Student: The target is a conserved cytosolic protein from Lactobacillaceae, possibly just one domain of it: MNNYSYPIFPDWSKEELMDMMALYNAVESAYEDANGVNAEKVVKLYNRFREINPAKMEQKQIDRDFQNISDYSIYKTFQAATKAKTKNIRM

The starting binder is a nanobody: QVQLVESGGGLVQAGASLRLSCAASGSTLDLYLGRMGWYRQAPGKQRELVAAIDIKFGDTNYADSVKGRFTISRDRAKNMVYLQMNSLKPEDTAVYYCNFRVIFGGRVYESWGQGTQVTVSS

Co-folded model of the target and the binder:
């Protein structure tokens, strides 16, 4: 049972939506792909996520909402990426 | 749905080079999120990943057997992916398939090319 709907805020521009979708995809890859996901990509996308959603409450809400529907944590994936000793990380 | 058009296969001698090309067409969002690459399948073997690249971000993965010899690259403006295959060995003989892959809502969506034969003679 892997089909779910991503958190989407109507205030996001087209470019912001695409970058948020890229973050969700990177997190999904970290958990699901046997090869993991590039750590630098995760860090870049997380920093962009904070630019798009500068309020910490919004950041936490998005992480909670995504984790509730996917079981995957955006924040924990970012933490793993910042500590990575290899090019790719896996969760 | 992403469509793939591939070219560049052929018969070459060991030690030679070949360049494969793959053009993708589809929605802006799919191509933004997607990952393209090349798989190969030799007779009697399972299809295996050769190389992959994120179209937008440029991050790459390679099978260990091709590292240092094959280079994957992309042209973001044309949604093209290339596989430069150097120092070819008879073991590289296979049908090479272009692949597009994206995760959407927890589901994997894939498209495949028809395949192009690469034959490396000793």
């Amino acid at each position: 049972m892997n089909n779910y709907s991503y958190p989407i805020f109507p205030d996001w521009s087209k470019e912001e939506l695409m970058d948020m979708m890229a973050l969700y995809n990177a997190v999904e890859s970290a958990y699901e792909d046997a090869n993991g996901v590039n750590a630098e990509k995760v860090v870049k996308l997380y920093n962009r996520f904070r630019e798009i959603n500068p309020a910490k409450m919004e950041q936490k809400q998005i992480d909670r909402d995504f984790q509730n529907i996917s079981d995957y944590s955006i924040y924990k994936t970012f933490q793993a990426a910042t500590k990575a000793k290899t090019k790719n990380i896996r969760m | 749905q992403v469509q793939l058009v591939e070219s560049g296969g052929g018969l070459v001698q060991a030690g030679a080079s070949l360049r494969l090309s793959c053009a993708a067409s589809g929605s802006t969002l799919d191509l933004y999120l997607g990952r393209m690459g090349w798989y190969r399948q030799a007779p009697g073997k399972q299809r295996e990943l050769v190389a992959a690249i994120d179209i937008k971000f440029g991050d790459t993965n390679y099978a260990d057997s091709v590292k240092g010899r094959f280079t994957i690259s992309r042209d973001r403006a044309k949604n093209m992916v290339y596989l430069q295959m150097n120092s070819l060995k008879p073991e590289d003989t296979a049908v090479y398939y272009c692949n597009f892959r994206v995760i959407f809502g927890g589901r994997v969506y894939e498209s495949w090319g028809q395949g192009t034969q690469v034959t490396v003679s000793s």

How does it sit?

Tutor: All the structures and outcomes here come from computational prediction, with no laboratory measurement behind them. Numbering is sequential along each chain, not by an antibody scheme.

The nanobody lies mostly against helices. In CDR1, Y32 and L33 cover target M18, M21, A22 and N25, and Y32 hydrogen-bonds to target D19. In CDR2, D54 forms a salt bridge with target K41, while F57, D59 and T60 lie around target A22, N38, K41, L45 and K87. CDR3 stretches from target D33 past N25 and E28 to the loop holding Y4 and Y6.

Student: What about K56L in CDR2? The lysine has no steady contact with the target.

Tutor: It is predicted to boost binding greatly, and this becomes the best design so far. L56 grazes target A22 and L45, while binder F57 shifts from those residues toward target N38 and E40. Leucine probably suits this nonpolar patch, and removing a positive charge near target K41 and K44 may also help.

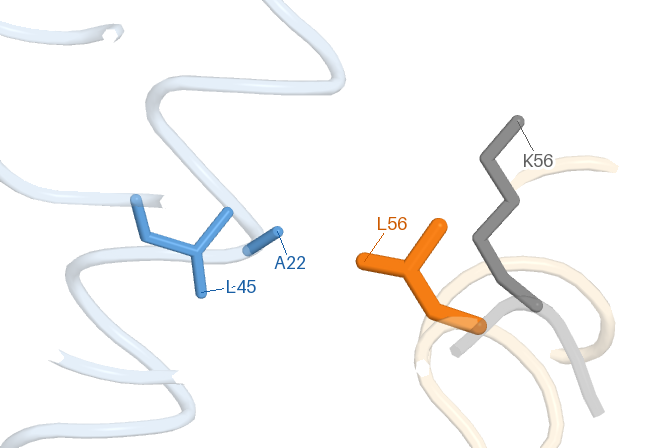
K56L beside target A22 and L45, with the old side chain gray, the new one orange and target residues blue. These views use one predicted model apiece and draw its polar contacts as dashes; only those that persist from model to model count as bonds in the text.

Student: Building on that, what of F104L+G106V+R107Y in CDR3? F104 rests on target Y6, the G106 backbone bonds to target Y4 and E28, and R107 touches target N3.

Tutor: The predicted effect is strongly negative, and the candidate has no reliable placement. Losing the aromatic ring or stiffening the backbone with valine could be responsible, but the changes can't be separated.

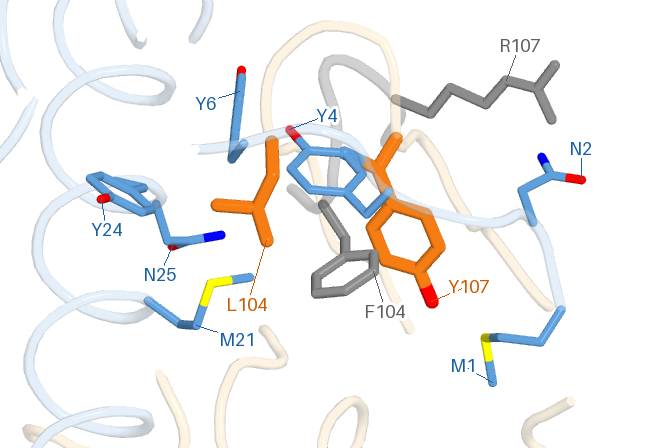
F104L and R107Y near target Y4, Y6, M21 and N25.

Student: And D54P+F57D+Y109S? D54 pairs with target K41, F57 lies against target N38, E40, K41 and K44, and Y109 in CDR3 makes no lasting contact.

Tutor: This is predicted to destabilize the complex severely, leaving its geometry uncertain. Proline cannot keep the salt bridge and aspartate lacks the ring's broad surface, so CDR2 plausibly loses its grip.

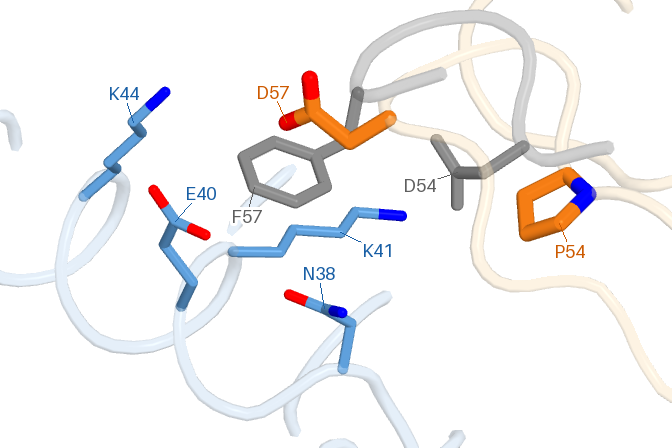
F57D and D54P with target N38, E40, K41 and K44.

Student: What does F104E do alone, replacing the ring that rests on target Y6?

Tutor: It is predicted to be highly damaging, with no trustworthy binding arrangement. This single change shows that position 104 matters. Glutamate probably fails because it puts a charge on a hydrophobic surface, near the like-charged target E28.

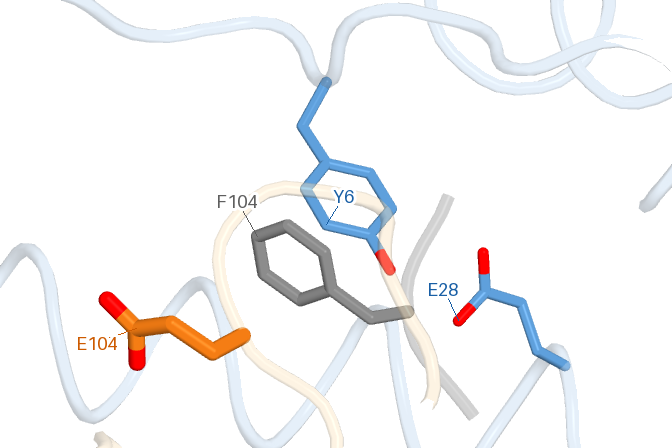
F104E overlaid on the earlier design's pose, with target Y6 and E28.

Student: How about L33F+D54A+G105Y? L33 covers target M21, A22 and N25, D54 bridges to target K41, and the G105 backbone bonds to target Y6.

Tutor: The combination is predicted to diminish binding sharply, and no convincing pose emerges. Alanine removes the salt bridge, and phenylalanine may crowd the target helix. Tyrosine's own part can't be read from this.

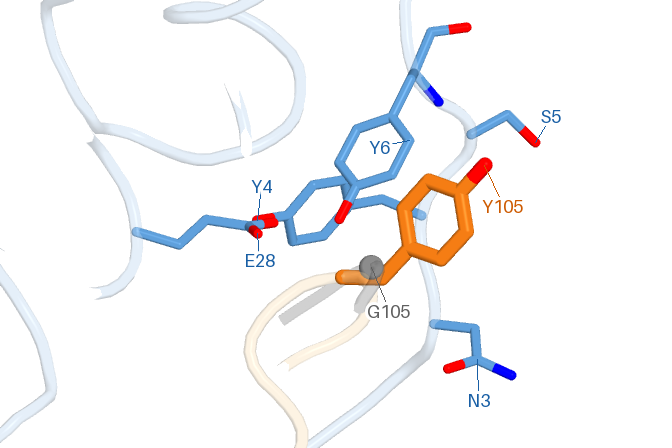
G105Y overlaid on the earlier design's pose, near target Y4, S5, Y6 and E28.

Student: What of L33I+D59I+Y109L? L33 has those same helix contacts, D59 touches target N38, and Y109 has no steady partner.

Tutor: The predicted effect is negative. I33 keeps target A22 and N25 but loses M21. I59 still meets target N38, while binder F57 slides from target N38 and E40 toward L45. Isoleucine branches close to the backbone, which may limit its reach from position 33.

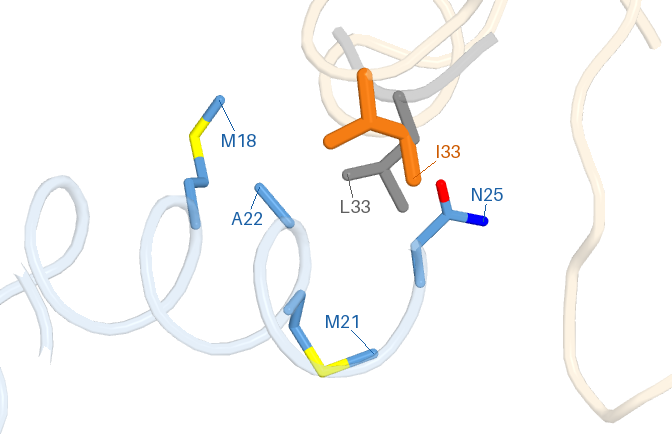
L33I with target M18, M21, A22 and N25.

Student: And L33M+G105F+G106K? L33 sits on target M21, A22 and N25, and the glycines make backbone bonds, G105 to target Y6 and G106 to target Y4 and E28.

Tutor: These are predicted to stabilize the complex, and all three are carried forward. M33 keeps leucine's contacts. F105 lies along target Y4, S5 and Y6, its backbone bonding to Y6 and E28. K106 keeps the backbone bond to target E28, rests against S70 and Y72, and hydrogen-bonds to the S70 backbone. The gain plausibly comes from side chains covering surface that glycines leave bare, though no change is isolated.

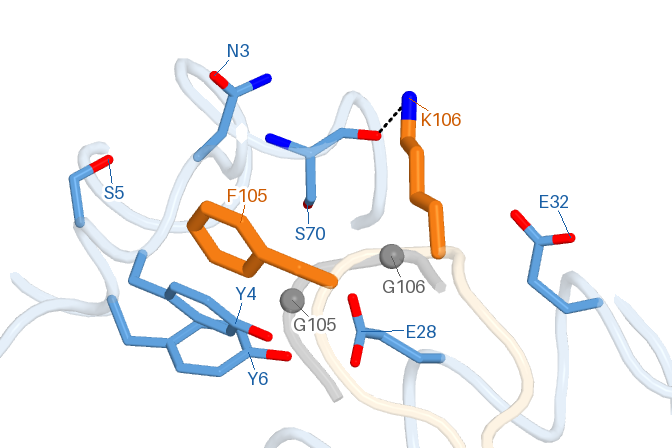
G105F and G106K among target Y4, S5, Y6, E28 and S70.

Student: From there, what about M33L+D54Y+F57E? M33 covers target M21, A22 and N25, D54 pairs with target K41, and F57 spans target N38, E40, K41 and K44.

Tutor: The candidate is predicted to be very deleterious. L33 keeps the same partners, but Y54 only brushes target D33. E57 takes over the bridge to target K41, while binder D59 and T60 lose target N38 and K87. Apparently a relocated salt bridge cannot replace the original CDR2 arrangement.

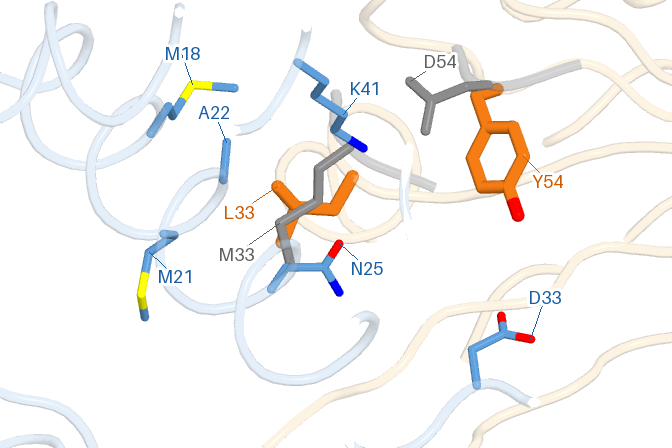
M33L and D54Y with target M21, A22, N25, D33 and K41.

Student: What about R101T+I103V+R107S in CDR3? R101 bridges to target D33, I103 touches target E28 and S29 and bonds to N25 through its backbone, and R107 skims target M1 and N2.

Tutor: They are predicted to diminish binding. T101 and S107 make no steady contact, though binder R35 now pairs with target D33. V103 keeps its predecessor's contacts and adds target E32. Binder F104 loses target M21, and D59 loses target N38, so looser packing elsewhere may be the cost.

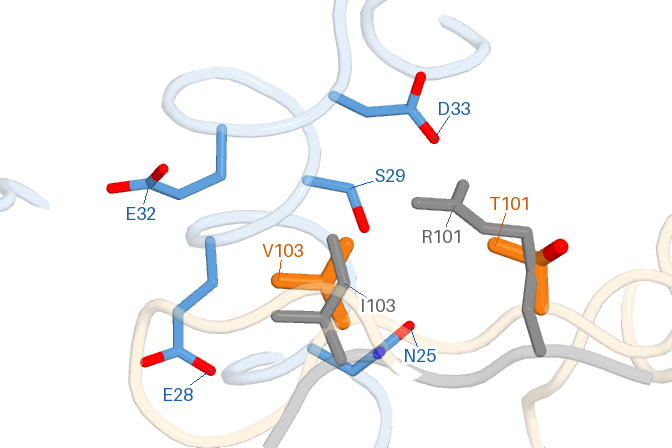
I103V and R101T with target N25, E28, S29, E32 and D33.

Student: And Y32S+F57L+F104W? Y32 contacts target M18 and D19, F57 spans target N38, E40, K41 and K44, and F104 meets target Y6 and M21.

Tutor: A large negative effect is predicted, with no dependable pose. An aromatic contact is altered in every CDR at once. Serine and leucine may be too small, or tryptophan too large.

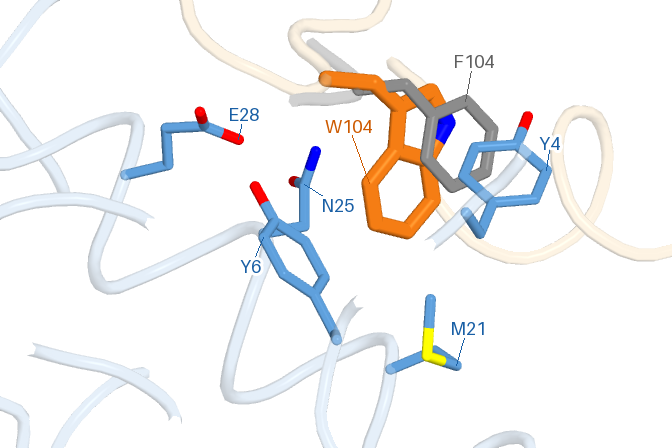
F104W near target Y4, Y6, M21, N25 and E28.

Student: How does D30L+L31I+R107T fare? D30 and L31 in CDR1 have no steady target contact, and R107 just reaches target M1 and N2.

Tutor: It is predicted to be advantageous and becomes the best design so far. None of the new residues holds the target steadily. Binder R101 even loses its bridge to target D33, and I103 loses target S29. The contacts don't explain this gain, but they suggest that bridge is dispensable.

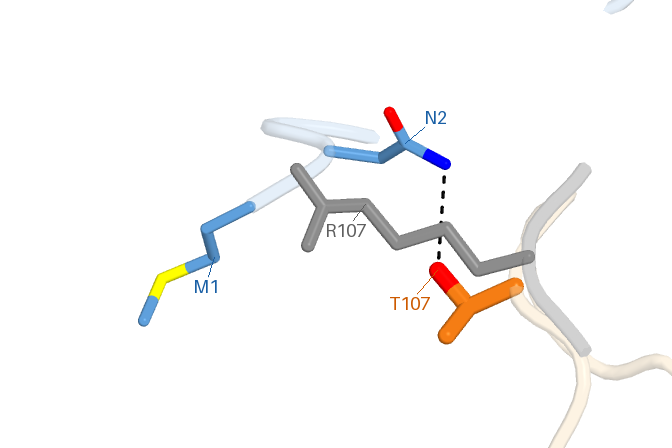
R107T with target M1 and N2.

Student: What about I103N on that design? I103 leans on target E28, and its backbone bonds to target N25.

Tutor: Asparagine is predicted to be deleterious. The backbone bond survives, but the packing against target E28 goes. Isoleucine probably fits against the glutamate's carbon chain, a reminder that charged residues offer nonpolar surface too.

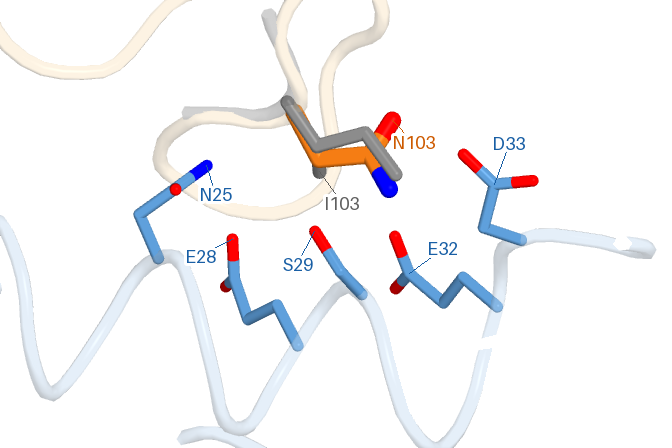
I103N beside target N25, E28, S29, E32 and D33.

Student: And T28I+D54F+V102H? T28 in CDR1 grazes target M18, D54 pairs with target K41, and V102 in CDR3 grazes target N25.

Tutor: The set is predicted to be severely damaging, and its position on the target is unresolved. Losing the acid at 54 is a likely cause, since every candidate lacking it fares much worse, though always alongside other changes.

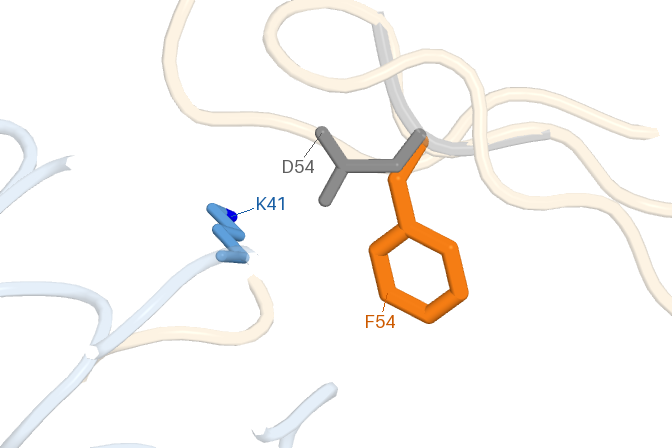
D54F overlaid on the earlier design's pose, beside target K41.

Student: What of D54E+D59Y+F104Y? D54 bridges to target K41, D59 touches target N38 and K87, and F104 rests on target M21.

Tutor: This is predicted to destabilize the complex. E54 keeps the bridge, and Y104 stays on target M21. Y59 leaves target K87, lies against N38, E40 and K41, and hydrogen-bonds to E40 and K44. Meanwhile binder F57 gives up target N38 and E40 for L45, so the tyrosine may be displacing a useful neighbour.

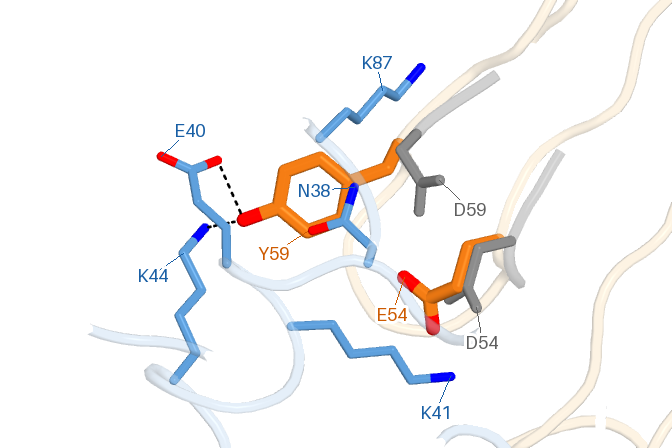
D59Y and D54E with target N38, E40, K41, K44 and K87.

Student: How about L56F+T60D+K106H? L56 brushes target A22 and L45, the T60 backbone bonds to target K87, and K106 engages target E28, S70 and Y72.

Tutor: The prediction is neutral, so the best design so far stands. F56 settles against target K41, K44 and L45, and D60 keeps the backbone bond. H106 retains lysine's partners, but trades the hydrogen bond to target S70 for one to E32. These positions seem to allow some variety, unless gains and losses cancel.

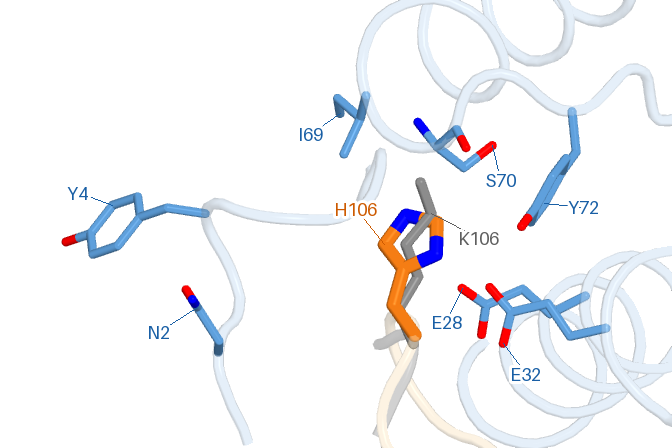
K106H near target E28, E32, S70 and Y72.

Student: And M33S+F105Y+T107H? M33 covers target M21, A22 and N25, F105 lies on target Y4 and Y6 with a backbone bond to E28, and T107 has no steady contact.

Tutor: Here the predicted effect is negative. S33 touches target A22 and hydrogen-bonds to N25, but misses M21. Y105 keeps the ring contacts, H107 skims target E32, and binder K106 loses its packing on target S70. As with isoleucine at 33, losing target M21 may be part of the cost.

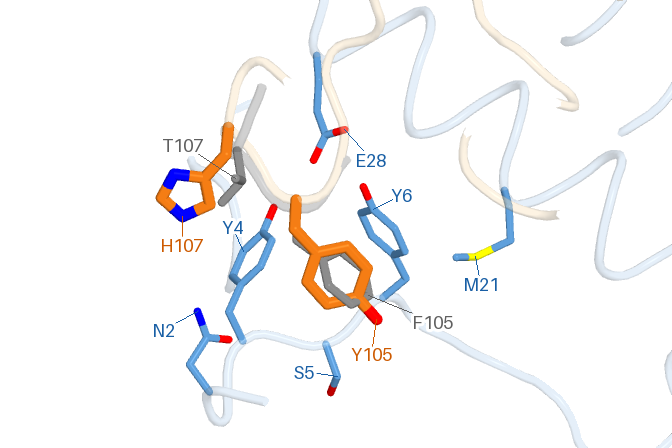
F105Y and T107H near target N2, Y4, Y6 and E28.

Student: What about Y32T+F105L+K106R? Y32 rests on target M18 and A22 and bonds to D19, F105 contacts target Y4, Y6 and E28, and K106 contacts target E28, S70 and Y72.

Tutor: They are predicted to diminish binding greatly. T32 keeps only target M18. L105 still lines the target's Y4 to Y6 loop, while R106 gains target Y4 and E32 but loses S70. The missing hydrogen bonds to target D19 and S70 are plausible causes.

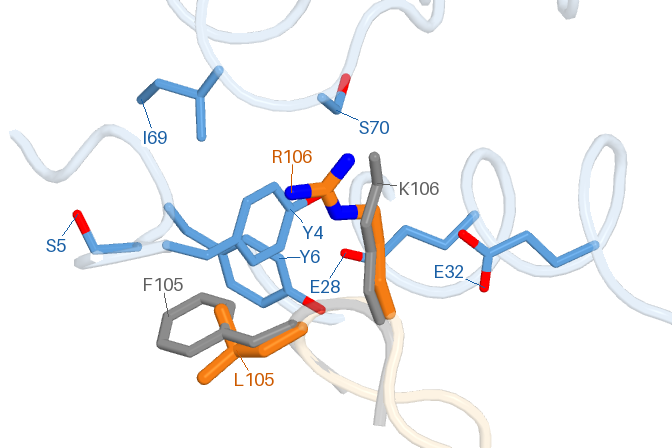
K106R and F105L with target Y4, Y6, E28, E32 and S70.

Student: And Y32W+D59Y+F104H? Y32 engages target M18, D19 and A22, D59 touches target N38 and K87, and F104 sits on target M21.

Tutor: This candidate is predicted to be strongly deleterious. W32 retains only target M18, and H104 leaves target M21, merely grazing Y6, N25 and E28. Y59 again takes up target N38 and E40 as binder F57 loses them. Aromatic character alone seems insufficient at 32 and 104, where shape and polarity probably matter too.

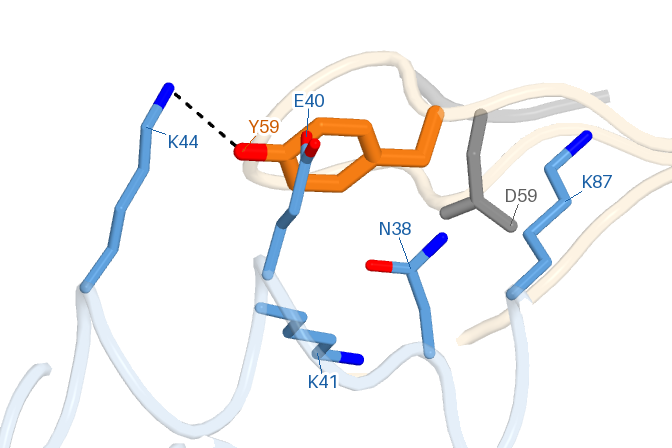
D59Y with target N38, E40, K41, K44 and K87.

Student: Which design is best overall?

Tutor: The one combining K56L, L33M+G105F+G106K and D30L+L31I+R107T. It has a confidently modelled interface and is predicted to bind far better than the start: QVQLVESGGGLVQAGASLRLSCAASGSTLLIYMGRMGWYRQAPGKQRELVAAIDILFGDTNYADSVKGRFTISRDRAKNMVYLQMNSLKPEDTAVYYCNFRVIFFKTVYESWGQGTQVTVSS

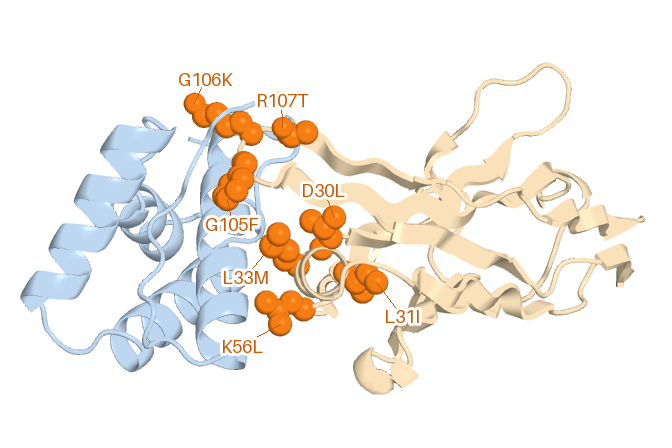
The final complex, with the target pale blue, the binder pale orange and side chains that differ from the start as orange spheres.

Student: So what does this target want from a binder?

Tutor: The predictions favor hydrophobic cover over target M18, M21 and A22, supplied by binder L29, Y32, M33 and F104, with Y32 also bonding to target D19. In CDR2, they favor an acid at 54 facing target K41, a hydrophobic residue at 56 and phenylalanine at 57. In CDR3, they favor isoleucine at 103 against target E28, a ring at 105 on target Y4 and Y6, and lysine or perhaps histidine at 106 reaching target S70 and Y72.

They disfavor lysine at 56, glutamate at 104 and asparagine at 103, each shown by a single change. Less certainly, from grouped changes, they argue against replacing Y32 or F57, removing the acid at 54, losing target M21 from position 33, and placing tyrosine at 59.